Client: A glycine, with no side chain to shield its backbone, sits in a loop at this site on the nitrate/nitrite response regulator protein from Micrococcales. The target's sequence is: MRAVAGGDAVLAPRVARFVVAHVASSRVGEETVGARHALAQLTDRERDIAGLVAEGLSNADIAQRVYVSEATVKTHLGRVMTKLGLANRVQVALLVERAR

The starting design, a 91-residue minibinder, is: PSLAERRLESKVQLFREFHAVFKKLYQKYRASSDPKSRAESRDFMREGFPEFRRLAREILRESRDPAVVAEVRRIEAEIEALARDVGIPLN

Predicted structure:
Amino acid sequence: MRAVAGGDAVLAPRVARFVVAHVASSRVGEETVGARHALAQLTDRERDIAGLVAEGLSNADIAQRVYVSEATVKTHLGRVMTKLGLANRVQVALLVERAR
Amino acid sequence: PSLAERRLESKVQLFREFHAVFKKLYQKYRASSDPKSRAESRDFMREGFPEFRRLAREILRESRDPAVVAEVRRIEAEIEALARDVGIPLN
């Protein structure tokens, strides 16, 4: 008899609606999952370079960090942008930031 | 929430992400003594600045929430000051 008190049942649906509304208004969770899904489509090298772009490193700094030429960094970044439909490296950084 | 409300919430979240990215770029600019690295950080910020300003204008046009408006104006003013410090035109 204890779990079916009318007051508990009424409060439970109201609380559930309130929680669902807060979750629905928190689009960050859905957008974060979407951003992570997009990044998962990159190769490991592409994902590494995208992460370093998001940390604000220049192409020269990235090239030095991962032991390739700047031209190679630009090539990888171009592939990242093409695969993800992004126009520039700022949008790459924004996508990585969302995924965090 | 309505479709319009969800779109606006998404824009505000994107604007906050812009804020975080710009702060990282500025920190890298300030931390570097290498002229090439500093120029690349500035150019990275410059590349994103028009979209950042457009997004701020869209949010300010669409939002009726005073707290959101105040946040966007504060962030916009902060980032414009950073842009000026690194030499990005604000026109």

How does it sit?

Consultant: Two binder helices lie against that loop, around the target's Gly56, and the neighbouring helix carrying Val90, Ala93 and Leu94. All structures and rankings here are computed, and no experiment supports them. Each step edits the binder and is compared with the incumbent, the best design so far.

Client: Start with lysine in place of Ser37 and valine in place of Glu40. Ser37 grazes the target's Ser58 and Asp61, while Glu40 hydrogen-bonds to Ser58 and the Asn59 backbone.

Consultant: That ranks far worse, with no reliable placement on the target. Valine cannot make those hydrogen bonds, and lysine may crowd the loop.

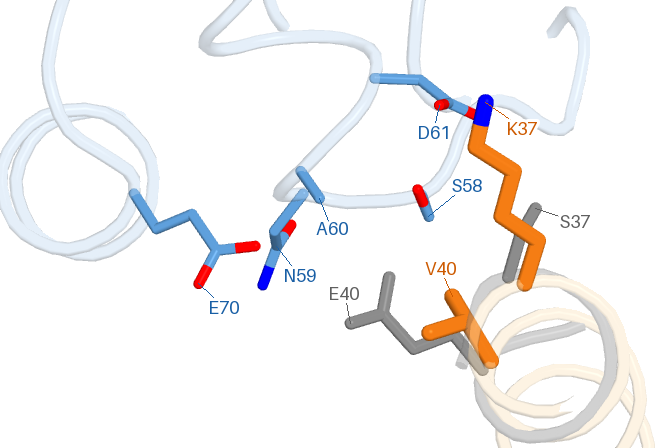
Lysine at 37 and valine at 40, overlaid on the incumbent's pose near Ser58 and Asn59, with old side chains gray, new ones orange and target residues blue. In every panel, a dashed line is a polar contact in that particular model; some don't hold up in repeat predictions, and the text doesn't count them.

Client: What about tyrosine in place of Glu17, which salt-bridges the target's Arg98 and rests against Glu97, plus glutamate in place of Asp43, which has no lasting contact?

Consultant: Predicted binding is much weaker, and the pose is uncertain. Losing the charge opposite Arg98 is a plausible cause.

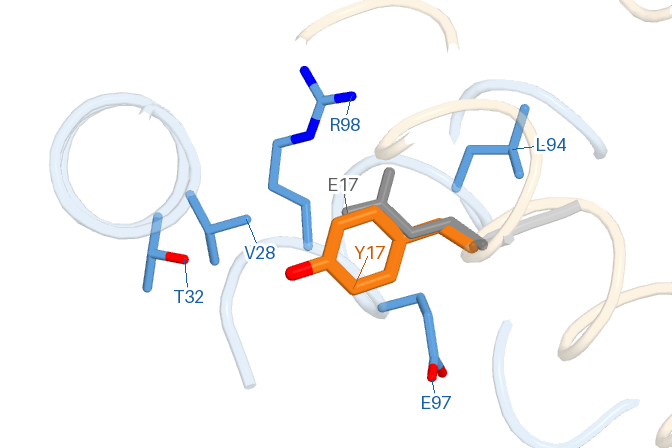
Tyrosine at 17, overlaid near the target's Glu97 and Arg98.

Client: And aspartate in place of that same Glu17, with arginine in place of Lys36, the salt-bridge partner of the target's Glu70?

Consultant: This ranks better and becomes the incumbent. Both salt bridges survive, although Asp17 lies near the like-charged Glu97. The new side chain shapes may present the same charges more favorably, but neither edit can be credited alone.

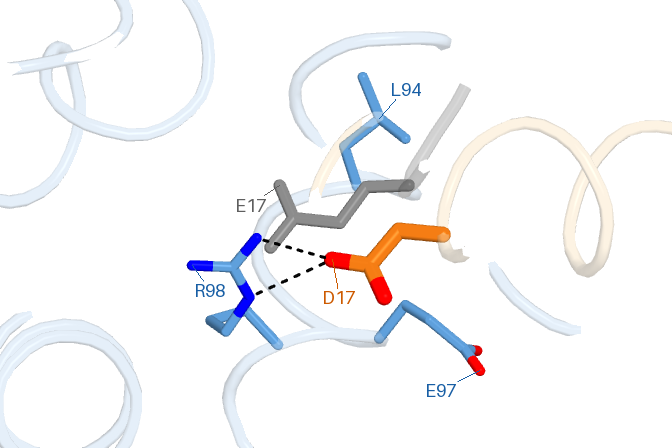
Aspartate at 17 beside the target's Glu97 and Arg98.

Client: Next come valine in place of Arg6 and phenylalanine in place of Arg7. Arg6 brushes the target's Ser26 and Arg27, and Arg7 its His22.

Consultant: The design ranks worse, so both arginines stay. Val6 settles against the target's Val23 and Phe7 against its Val20, while the binder's Glu40 gains a hydrogen bond to Ser58. These added contacts do not explain the decline.

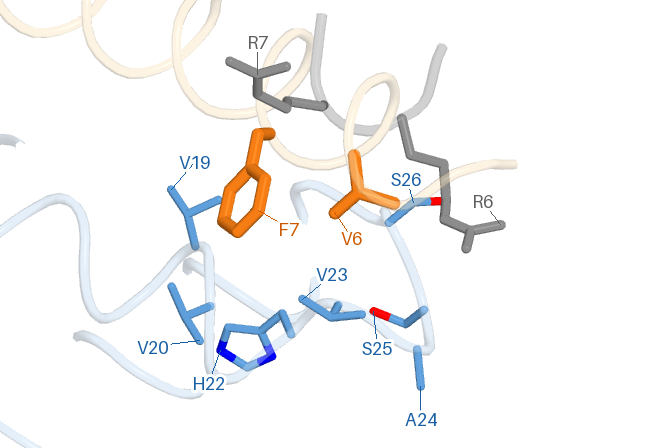
Valine at 6 and phenylalanine at 7 near the target's Val20 and Val23.

Client: How about glutamine in place of Ser10, which hydrogen-bonds to the target's Glu31, and asparagine in place of Asp17, the partner of its Arg98?

Consultant: Predicted binding is far weaker, with no dependable pose. Asparagine keeps aspartate's shape without its charge, again suggesting that Arg98 wants an acid, though glutamine may also be too long.

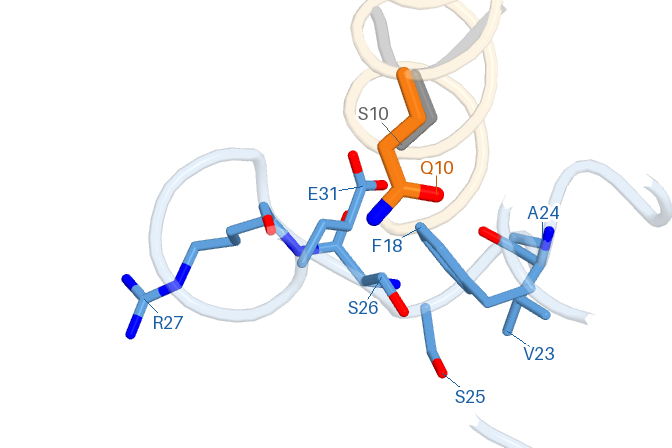
Glutamine at 10, overlaid near the target's Arg27 and Glu31.

Client: Suppose we put methionine in place of Phe18, which lies against the target's Val90 and Leu94, and methionine in place of Leu55, which has no regular contact.

Consultant: It ranks much worse and finds no convincing placement. A flexible chain may cover that hydrophobic patch less well than a rigid ring.

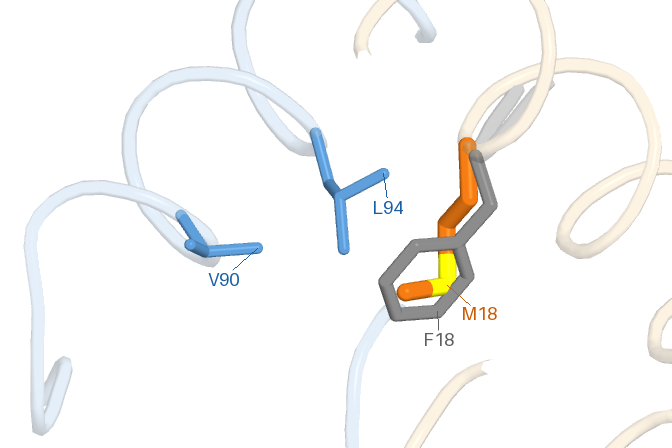
Methionine at 18, overlaid near the target's Val90 and Leu94.

Client: Now aspartate in place of Lys24 and phenylalanine in place of Ser41? Lys24 salt-bridges the target's Glu97 near Arg100, and Ser41 just reaches Gly56.

Consultant: Far worse in rank, with the pose unresolved. Aspartate would face an acid, and the ring might not fit beside the loop.

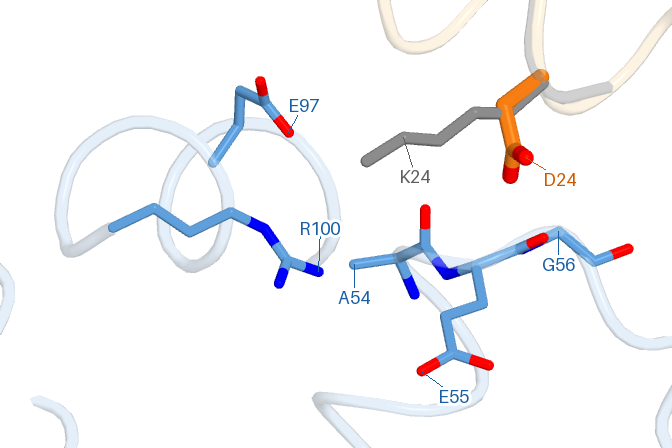
Aspartate at 24, overlaid near the target's Glu55, Glu97 and Arg100.

Client: Take glutamine in place of Arg6, still at the fringe, and arginine in place of Leu25, which leans on the target's Gly56.

Consultant: Predicted binding is stronger, and both edits carry forward. Gln6 stays peripheral. Arg25 keeps the Gly56 contact and hydrogen-bonds to the target's Val53 backbone, despite Arg89 nearby. Arginine is a good donor to exposed carbonyls, which may explain the gain. Packing also shifts: the binder's Val21 gains the target's Leu94 and Glu97, while Phe18 loses Val90.

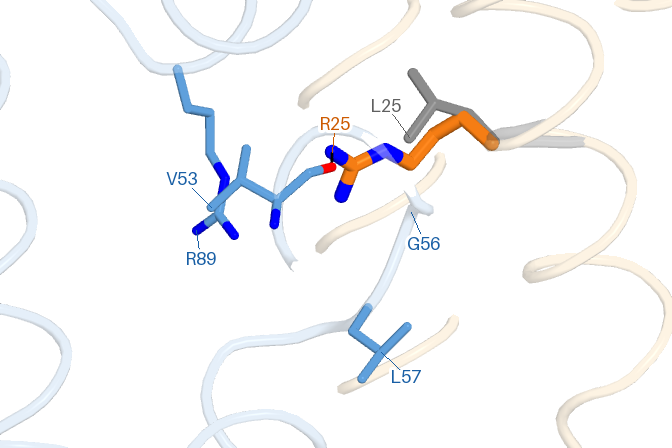
Arginine at 25 among the target's Val53, Gly56, Leu57 and Arg89.

Client: What of glutamate in place of Asp17, opposite the target's Arg98, with valine in place of Ser37, which skims Ser58 and Asp61?

Consultant: That ranks far worse, and no pose is trustworthy. The starting design accommodates Glu17, so suspicion leans toward the branched, nonpolar valine beside a polar loop.

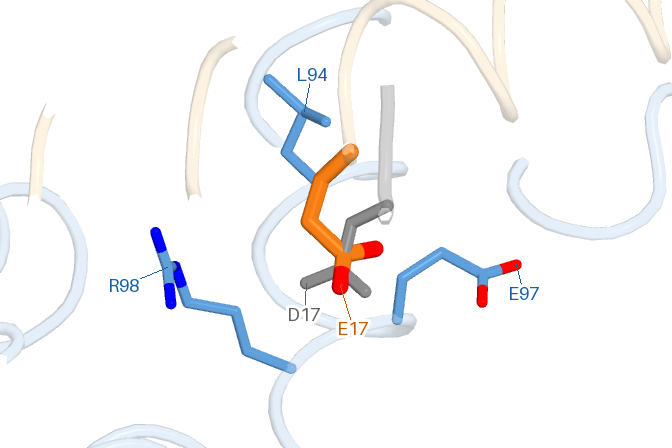
Glutamate at 17 near the target's Glu97 and Arg98.

Client: Consider methionine in place of Leu14 and methionine in place of Phe44. Leu14 touches the target's Leu94, and Phe44 covers Arg89, Val90 and Ala93.

Consultant: Much weaker predicted binding, without a settled pose. Both positions stay hydrophobic, so shape probably matters at one or both.

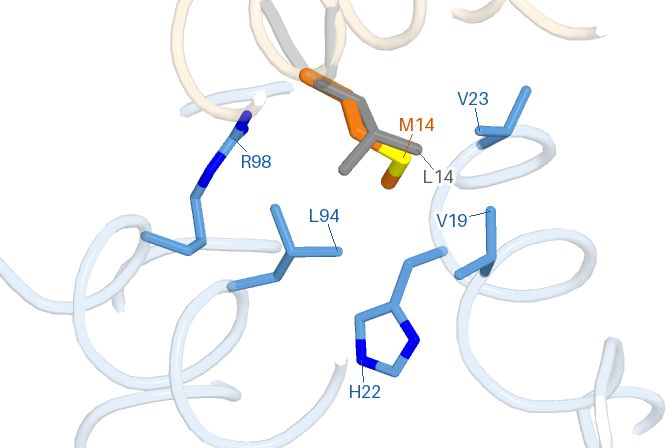
Methionine at 14, overlaid near the target's Leu94 and Arg98.

Client: Then tyrosine in place of Glu9, which hardly reaches the target's Val28, and valine in place of Lys24, the partner of its Glu97?

Consultant: The ranking is far worse and the placement unclear. Valine has neither the reach nor the charge for Glu97, though tyrosine could contribute too.

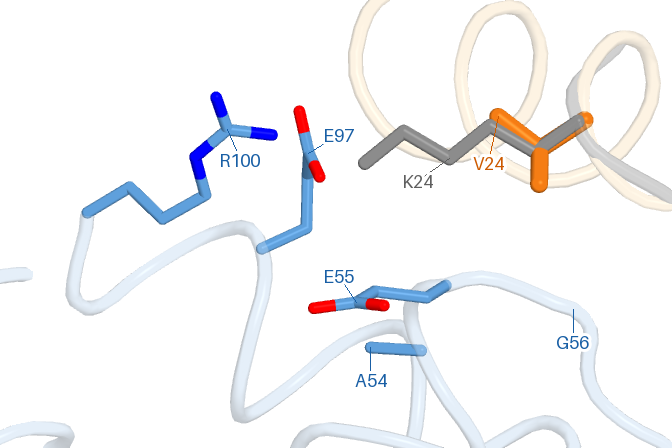
Valine at 24, overlaid near the target's Glu55 and Glu97.

Client: How do asparagine in place of that same Glu9 and leucine in place of Met45 fare? Met45 has no persistent target contact.

Consultant: They rank better, giving a new incumbent. Asn9 only grazes the target's Val28 and Leu45 still lacks a steady contact, but the binder's Arg25 gains a hydrogen bond to the Gly56 backbone. The effect may be indirect, perhaps through how the helices sit.

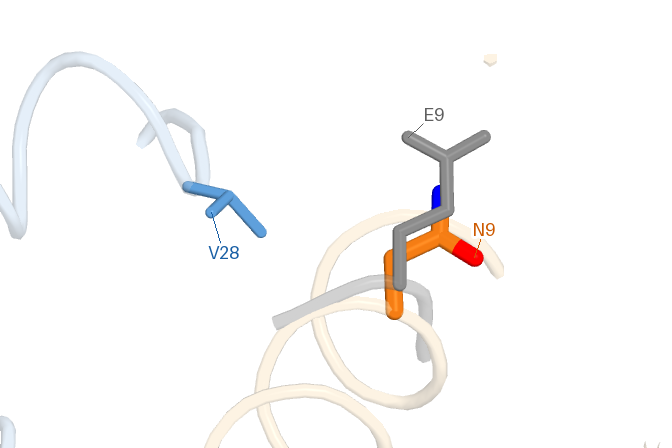
Asparagine at 9 beside the target's Val28.

Client: Next is threonine in place of Ser10, bonded to the target's Glu31, with glutamate in place of Arg25, now bonded to the backbone of Val53, Gly56 and Leu57.

Consultant: Predicted binding is much weaker, with no credible pose. Glutamate cannot donate to backbone carbonyls, which seems to outweigh any attraction to the target's Arg89. Threonine keeps a hydroxyl, but its extra methyl could also interfere.

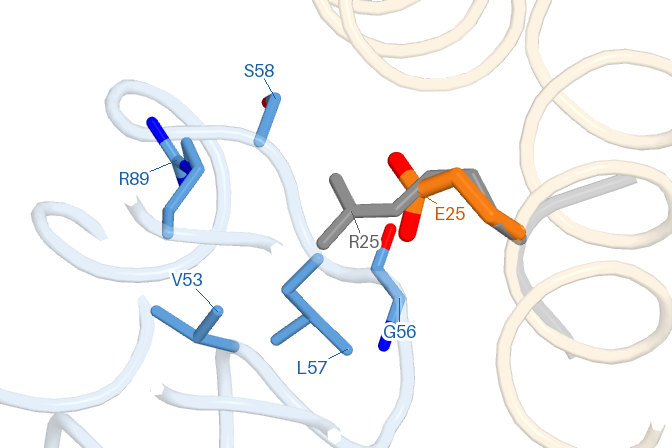
Glutamate at 25, overlaid near the target's Val53, Gly56 and Arg89.

Client: And methionine in place of Phe18, now resting on the target's Leu94, with glutamine in place of Glu51, currently without a stable contact?

Consultant: It ranks far worse and cannot be placed reliably. Met18 has now fared this way with different companion edits, strengthening the case for the ring.

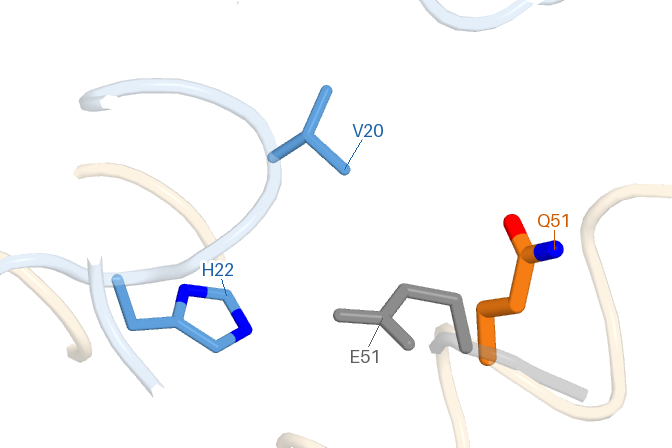
Glutamine at 51, overlaid with the target's Val20 and His22 drawn.

Client: What happens with valine in place of Lys24 and alanine in place of Arg25? Lys24 now bridges the target's Glu55 and Glu97, while Arg25 holds the loop backbone.

Consultant: Predicted binding is far weaker, and the pose is in doubt. Neither short, nonpolar side chain can replace those polar links, which is the likely cost.

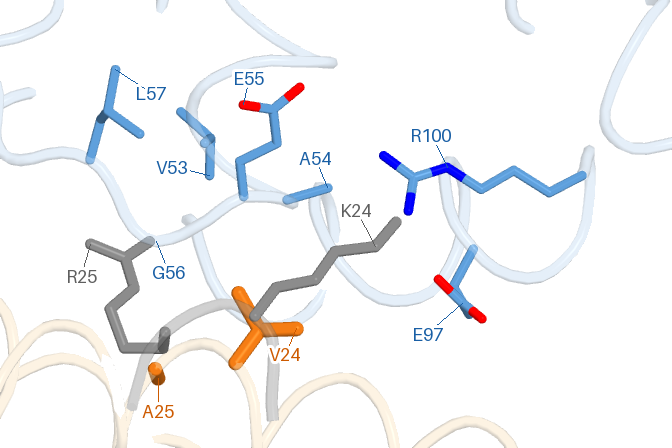
Valine at 24 and alanine at 25 near the target's Glu55, Gly56 and Glu97.

Client: Try arginine in place of Lys24, between those same target acids, and leucine in place of Phe44, over Arg89, Val90 and Ala93.

Consultant: Much worse in rank, with no firm placement. Leucine offers less surface than the ring. Arginine keeps the charge but may fit poorly near the target's Arg100, so either could be responsible.

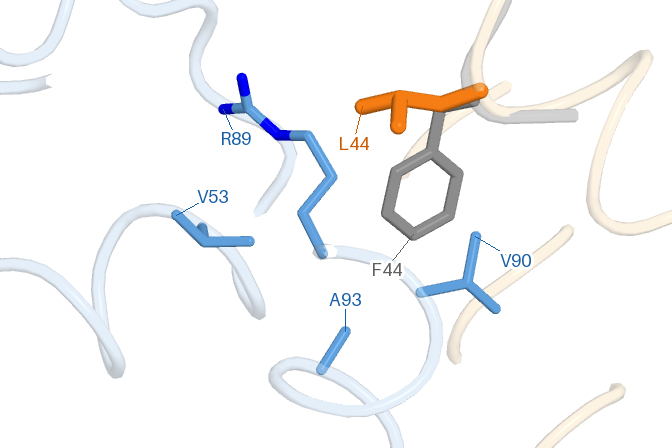
Leucine at 44, overlaid near the target's Arg89, Val90 and Ala93.

Client: How about leucine in place of Arg7, now without a consistent contact, and tyrosine in place of Phe44, on that same patch?

Consultant: This ranks far worse, and no clear pose emerges. The hydroxyl may lack room or a partner. Together with methionine and leucine, this suggests a close fit for phenylalanine, although Arg7 is also lost here.

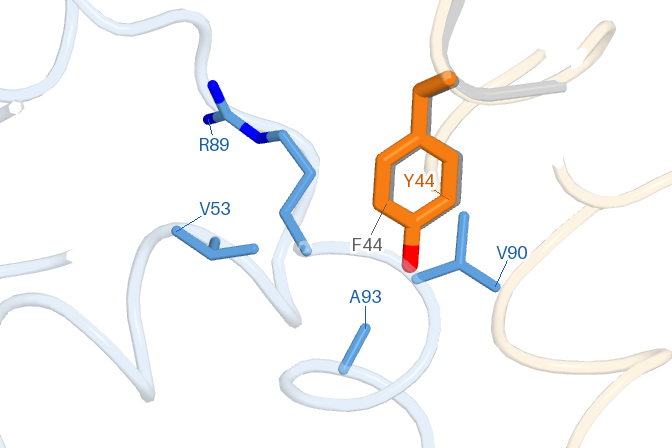
Tyrosine at 44, overlaid near the target's Val53, Arg89 and Val90.

Client: And alanine in place of Glu40, with alanine in place of Glu58? Glu40 bonds to the target's Asn59 backbone and salt-bridges Arg89, whereas the binder's Glu58 has no steady contact.

Consultant: Predicted binding is much weaker. Ala40 merely brushes the target's Ser58, and Ala58 still makes no lasting contact. The binder shifts: its Glu51 gains a hydrogen bond to the target's Gln91, but Leu14 leaves Leu94 and Arg25 loses its bond to Gly56. Glu40 probably helps anchor the whole arrangement.

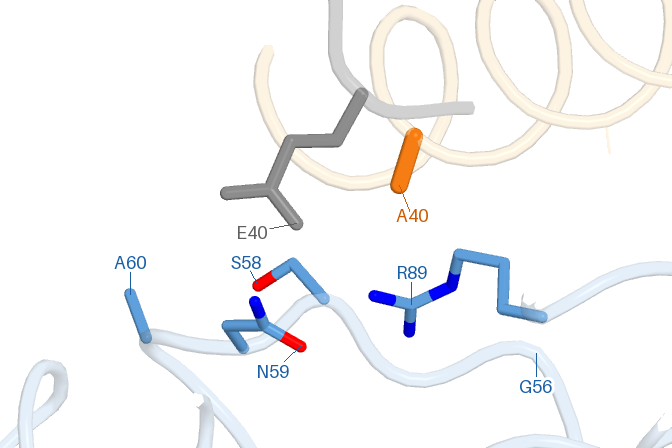
Alanine at 40 near the target's Ser58, Asn59 and Arg89.

Client: Which design comes out best?

Consultant: The one carrying Gln6, Asn9, Asp17, Arg25, Arg36 and Leu45. It ranks far better than the start, and its interface is predicted with confidence. Its sequence is: PSLAEQRLNSKVQLFRDFHAVFKKRYQKYRASSDPRSRAESRDFLREGFPEFRRLAREILRESRDPAVVAEVRRIEAEIEALARDVGIPLN

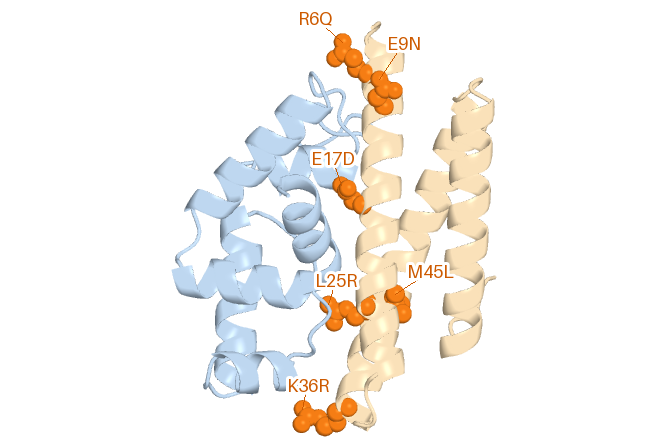
The final complex, with the target pale blue, the binder pale orange and side chains changed from the start as orange spheres.

Client: So what does this target want from a binder?

Consultant: The predictions favor a hydrophobic center: the binder's Leu14, Phe18 and Val21 against the target's Leu94, and Phe44 over Arg89, Val90 and Ala93. Around it they favor matched charges, with aspartate at binder position 17 for Arg98, lysine at 24 for Glu55 and Glu97, and arginine at 36 for Glu70.

The target's Gly56 loop appears to suit arginine at 25, donating to its backbone, and glutamate at 40, engaging Asn59 and Arg89. Small serines at 10 and 37 supply hydrogen bonds to the target's Glu31 and Ser58.

The predictions disfavor removing the charges at 17, 24, 25 or 40, replacing either phenylalanine, enlarging those serines, or making the arginines at 6 and 7 hydrophobic. Because every step pairs its edits, each single-position preference remains an inference.